Scientist: The target is a bacterial UPF0033 domain-containing protein, with this sequence: MSESVATLDITREVCPMTYVRTKLRLETLEAGAVLEIILRGSEPLKNVPRSAREEGHEVVSLDAREDGTHRLVLRKQGR

The starting nanobody, numbered sequentially along its chain, is: QVQLVESGGGLVQAGASLRLSCAASGSISSSSESFFGWYRQAPGKQRELVAAIIAFDGETNYADSVKGRFTISRDRAKNMVYLQMNSLKPEDTAVYYCNFFWVVRGRPRYSWGQGTQVTVSS

Colleague: All the structures and binding effects here are computed, and none is measured.

Scientist: The first mutant takes the nanobody's glutamate 33 to tyrosine and glycine 58 to aspartate. What happens?

Colleague: Glu33, in CDR1, rests against the target's Pro16, Met17, Tyr19 and Val20, hydrogen bonding to the backbone of the last two. Gly58, in CDR2, has no steady contact. Predicted affinity decreases. Tyr33 keeps only Pro16 and Met17, and Asp58 gains no partner. The lost hydrogen bonds may matter, but either mutation could be responsible.

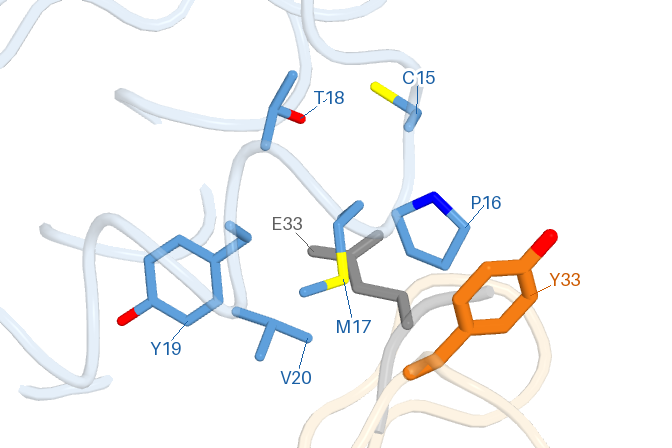
Glutamate 33 to tyrosine near target Pro16, Met17, Tyr19 and Val20, with the old side chain gray, the new one orange and target residues blue. In every panel, a dashed line is a polar contact in that particular model; only those that persist from model to model count as bonds in the text.

Scientist: What about glutamate 33 to tyrosine with tyrosine 110 to glutamate?

Colleague: Tyr110, in CDR3, hydrogen bonds to target Glu55. This mutant is expected to be a stronger binder and becomes the current lead, carrying both mutations forward. Tyr33 sits as before, while Glu110 forms a salt bridge with target Lys23. That pairing plausibly outweighs repulsion from nearby Glu55, though neither mutation is tested alone.

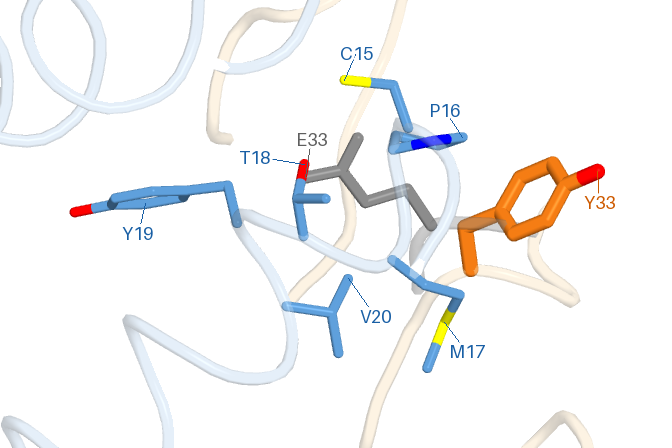
Glutamate 33 to tyrosine beside target residues Cys15 through Val20.

Scientist: From that lead, glutamate 59 to tyrosine and glutamate 110 to asparagine?

Colleague: Glu59, in CDR2, pairs with target Arg21, and Glu110 with Lys23. Predicted affinity decreases. Tyr59 only grazes Arg21, and Asn110 hydrogen bonds to Glu55 instead. One neutral bond probably cannot replace two salt bridges.

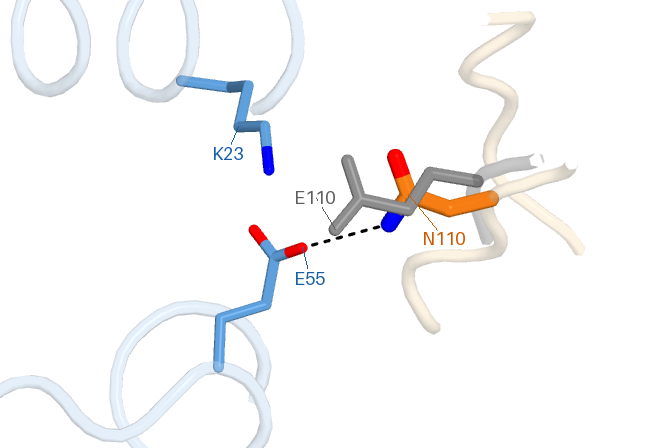
Glutamate 110 to asparagine, with target Lys23 and Glu55.

Scientist: And phenylalanine 35 to glutamine with isoleucine 54 to methionine?

Colleague: Phe35, in CDR1, lies against the target helix at Lys23 and Leu24, and Ile54, in CDR2, also meets Leu24. A much weaker binder is expected. No reliable binding arrangement emerges, so the new contacts are unknown. Polar glutamine may suit this greasy patch poorly.

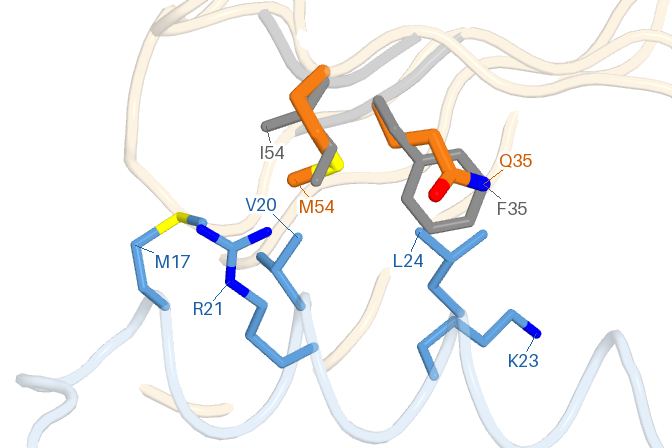
Phenylalanine 35 to glutamine and isoleucine 54 to methionine, overlaid on the lead's pose near target Lys23 and Leu24.

Scientist: How about arginine 107 to aspartate and glutamate 110 to serine?

Colleague: Arg107, in CDR3, leans on target Arg50 and forms a salt bridge with target Glu54, while Glu110 pairs with Lys23. Predicted affinity decreases sharply. Asp107 puts negative charge beside Glu54, and Ser110 has no lasting contact. Two attractions vanish and a repulsion appears, which likely explains the drop.

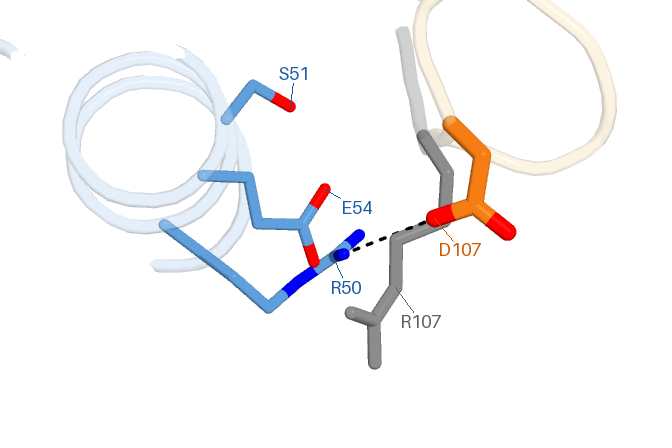
Arginine 107 to aspartate near target Arg50, Ser51 and Glu54.

Scientist: Suppose we change tyrosine 33 to phenylalanine and valine 103 to phenylalanine?

Colleague: Tyr33 covers target Pro16 and Met17, and Val103, in CDR3, touches Pro16. Predicted affinity is essentially unchanged, so the lead stays. Phe33 keeps its contacts and Phe103 adds target Tyr19 and Val20. However, the nanobody's Phe101 loses Val20 and its Asp57 loses a salt bridge to Arg21, so gains and losses may cancel.

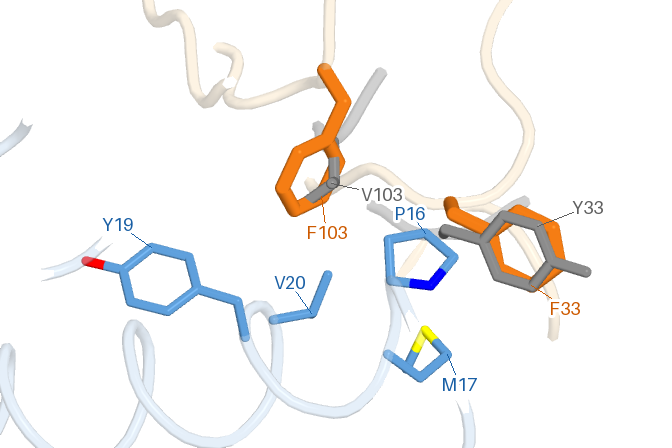
Tyrosine 33 to phenylalanine and valine 103 to phenylalanine, with target Pro16, Met17, Tyr19 and Val20.

Scientist: What of phenylalanine 35 to methionine with valine 103 to tyrosine?

Colleague: The originals touch target Lys23 and Leu24, and Pro16, respectively. This one is expected to be a weaker binder. Met35 keeps both partners, and Tyr103 adds target Tyr19 and a hydrogen bond to Ser51. Yet Phe101 again loses Val20, and the nanobody's Gly106 and Arg107 let go of Arg50. The larger ring may displace its CDR3 neighbors.

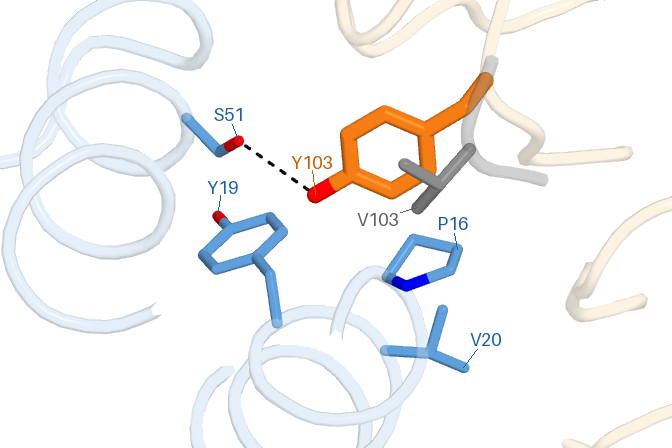
Valine 103 to tyrosine among target Pro16, Tyr19, Val20 and Ser51.

Scientist: Tyrosine 33 to phenylalanine, paired with glutamate 59 to arginine?

Colleague: Tyr33 sits on target Pro16 and Met17, and Glu59 pairs with Arg21. Predicted affinity decreases. Phe33 preserves its packing, while Arg59 faces another positive charge in Arg21, making repulsion the likelier cause.

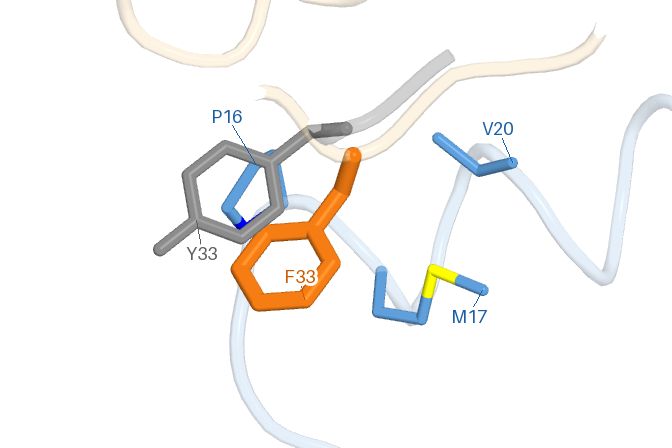
Tyrosine 33 to phenylalanine beside target Pro16, Met17 and Val20.

Scientist: Now phenylalanine 101 to leucine and glycine 106 to serine?

Colleague: Both are in CDR3. Phe101 spans target Tyr19, Val20 and Lys23, and Gly106 hydrogen bonds through its backbone to Arg50 and Ser51. The mutant is expected to be a far weaker binder. Leu101 reaches only Lys23, and Ser106 loses those bonds. Leucine may be too small, and the loop may need glycine's flexibility.

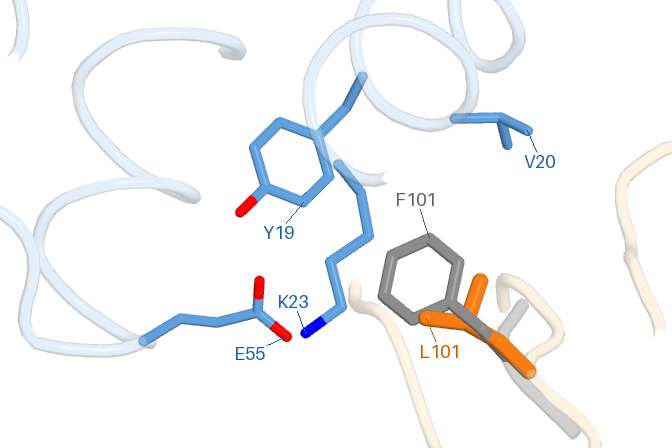
Phenylalanine 101 to leucine, with target Tyr19, Val20, Lys23 and Glu55.

Scientist: What do asparagine 61 to leucine and arginine 107 to methionine do?

Colleague: Asn61, in CDR2, just brushes target Leu24, while Arg107 engages Arg50 and Glu54. Predicted affinity decreases. Leu61 settles against target Leu24 and Thr28, but Met107 holds nothing steadily. The added packing apparently fails to repay the lost contacts.

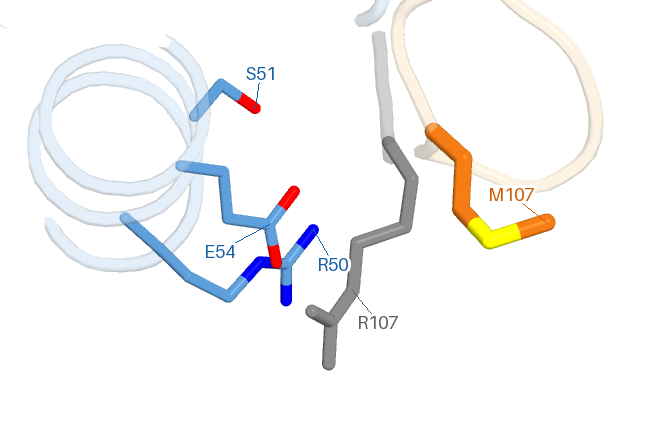
Arginine 107 to methionine near target Arg50, Ser51 and Glu54.

Scientist: And tyrosine 33 to methionine with arginine 105 to aspartate?

Colleague: Tyr33 covers target Pro16 and Met17, and Arg105, in CDR3, hardly reaches Arg50. Predicted affinity stays about level, and neither mutation is kept. Met33 makes the same contacts, and Asp105 adds a backbone hydrogen bond to Arg50. Position 33 seems not to require a ring.

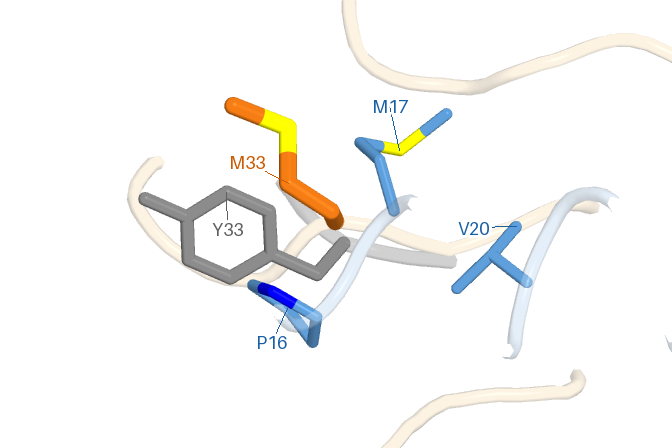
Tyrosine 33 to methionine beside target Pro16, Met17 and Val20.

Scientist: How do phenylalanine 56 to lysine and tryptophan 102 to arginine fare?

Colleague: Neither Phe56, in CDR2, nor Trp102, in CDR3, has a steady target contact in the current lead. Predicted affinity increases, and this becomes the current lead with both mutations. Lys56 lies against target Met17, presumably using its hydrocarbon stem, while Arg102 finds no partner. That contact may help, but the contacts hardly explain the gain.

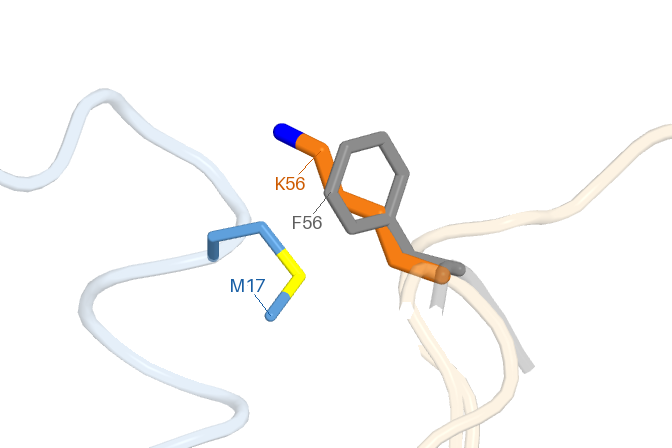
Phenylalanine 56 to lysine next to target Met17.

Scientist: On that background, aspartate 57 to asparagine and phenylalanine 101 to leucine?

Colleague: Asp57, in CDR2, forms a salt bridge with target Arg21, and Phe101 spans Tyr19, Val20 and Lys23. A much weaker binder is expected, with no trustworthy pose to inspect. Removing both a charge and a broad ring may leave too little anchoring.

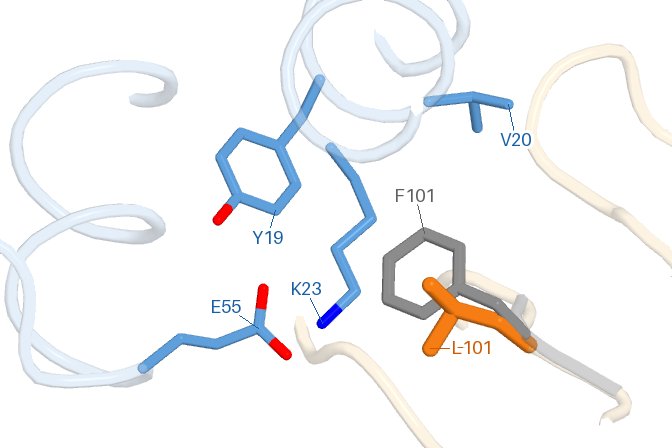
Phenylalanine 101 to leucine, overlaid on the lead's pose near target Tyr19, Val20, Lys23 and Glu55.

Scientist: What about aspartate 57 to serine and arginine 107 to glutamate?

Colleague: Asp57 pairs with target Arg21, while Arg107 only skims Glu54 in this lead. Predicted affinity decreases steeply. Ser57 has no stable contact, Glu107 sits near the like-charged Glu54, and Lys56 leaves Met17. As with aspartate at 107, repulsion probably contributes.

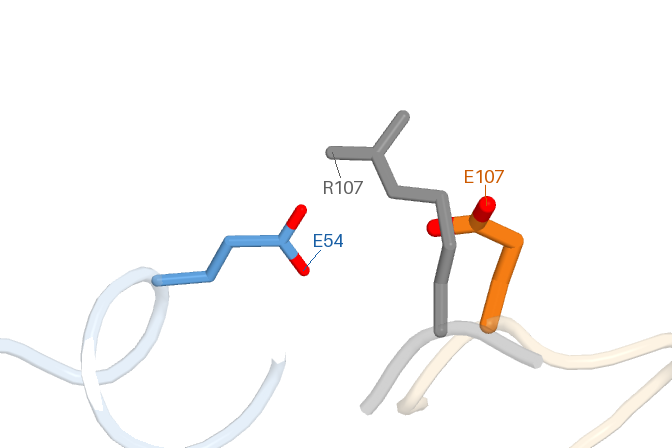
Arginine 107 to glutamate beside target Glu54.

Scientist: And aspartate 57 to asparagine with glutamate 59 to arginine?

Colleague: Both acids pair with target Arg21. The result is expected to be a weaker binder. Neither replacement keeps a steady contact, which suggests that Arg21 needs an acidic partner.

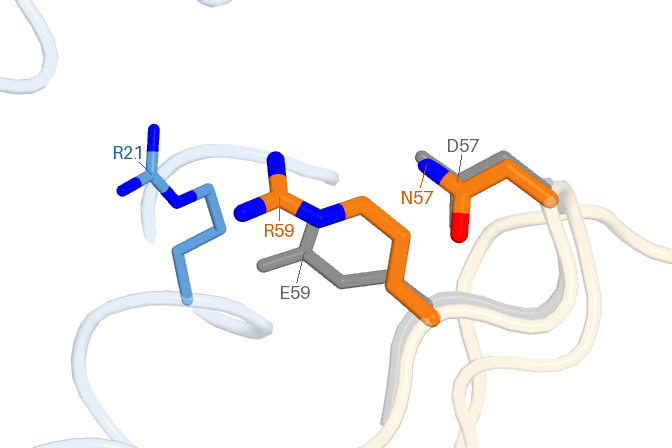
Aspartate 57 to asparagine and glutamate 59 to arginine around target Arg21.

Scientist: Tyrosine 33 to tryptophan, together with phenylalanine 101 to leucine?

Colleague: Tyr33 covers target Pro16 and Met17, and Phe101 spans Tyr19, Val20 and Lys23. Predicted affinity decreases greatly. Trp33 keeps its partners, but Leu101 retains only Lys23, and Lys56 loses Met17. Every mutant containing Leu101 suffers a large predicted loss, which implicates it, though it never appears alone.

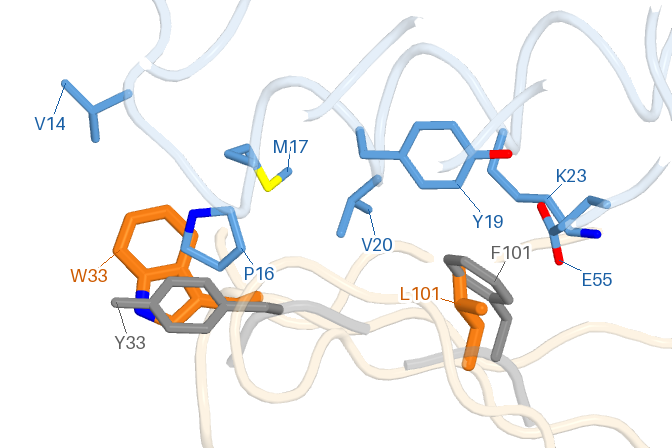
Tyrosine 33 to tryptophan and phenylalanine 101 to leucine, with target Pro16, Met17, Tyr19, Val20 and Lys23.

Scientist: What happens with tyrosine 33 to arginine and glutamate 59 to aspartate?

Colleague: Tyr33 rests on target Pro16 and Met17, and Glu59 pairs with Arg21. A weaker binder is expected. Arg33 loses Met17, and Asp59 scarcely meets Arg21. Aspartate keeps the charge but, one carbon shorter, may lack the reach.

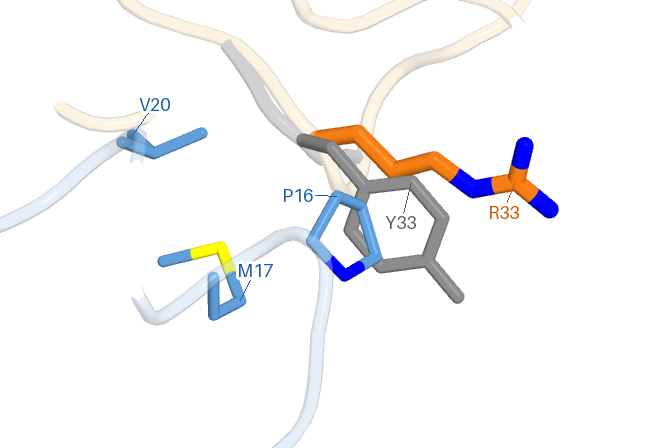
Tyrosine 33 to arginine near target Pro16, Met17 and Val20.

Scientist: And arginine 107 to glutamine with proline 108 to isoleucine?

Colleague: Arg107 skims target Glu54, and Pro108, also in CDR3, nestles against Tyr19, Ser51 and Glu55. Predicted affinity decreases. Gln107 has no steady partner, Ile108 loses Ser51, and Glu110 loses its salt bridge to Lys23. Proline's rigidity may help position the loop.

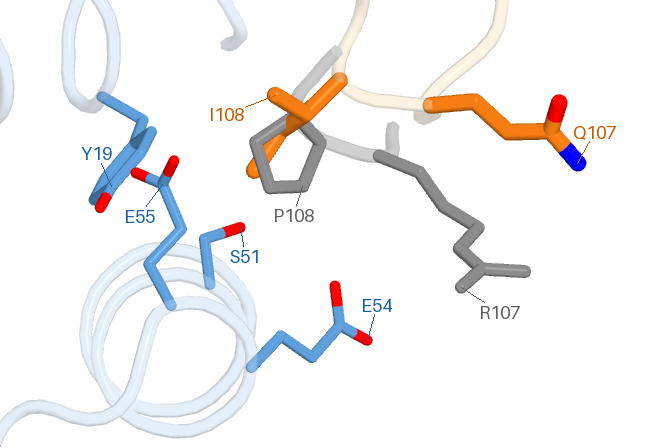
Proline 108 to isoleucine and arginine 107 to glutamine, with target Tyr19, Ser51, Glu54 and Glu55.

Scientist: Which design comes out best overall?

Colleague: The current lead, carrying Tyr33, Lys56, Arg102 and Glu110. It has a confidently modelled interface and is expected to be a far stronger binder than the starting nanobody.

Its sequence is: QVQLVESGGGLVQAGASLRLSCAASGSISSSSYSFFGWYRQAPGKQRELVAAIIAKDGETNYADSVKGRFTISRDRAKNMVYLQMNSLKPEDTAVYYCNFFRVVRGRPRESWGQGTQVTVSS

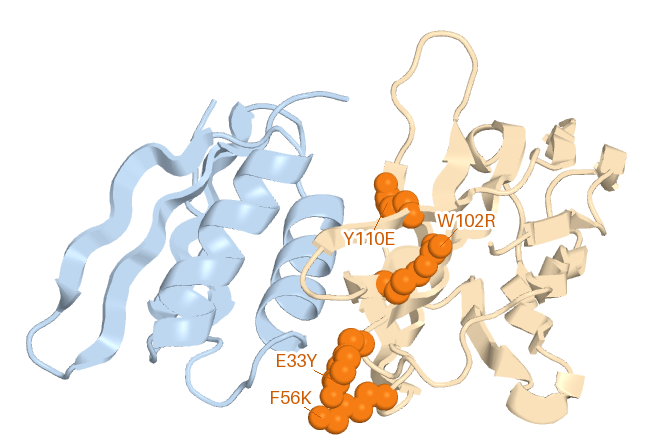
The final complex, with the target pale blue, the nanobody pale orange and side chains that differ from the start as orange spheres.

Scientist: So what does this target want from a binder?

Colleague: Mutations come in pairs, so individual roles are inferred. The predictions favor hydrophobic cover with matched charges. The nanobody's Phe101 covers target Tyr19, Val20 and Lys23, its Phe35 and Ile54 cover Leu24, and its framework Tyr39 and Leu49 meet target Glu27. Position 33 seems to accept tyrosine, phenylalanine or methionine against Pro16 and Met17, with Lys56 also reaching Met17.

They also favor Asp57 and the longer Glu59 facing target Arg21, Glu110 facing Lys23, and keeping Gly106, Arg107 and Pro108 in CDR3. They argue against shrinking Phe101, making position 35 polar, removing the acids near Arg21, or placing an acid at 107 beside target Glu54. Extra bulk at 103 brings no predicted gain, perhaps because it costs neighboring contacts.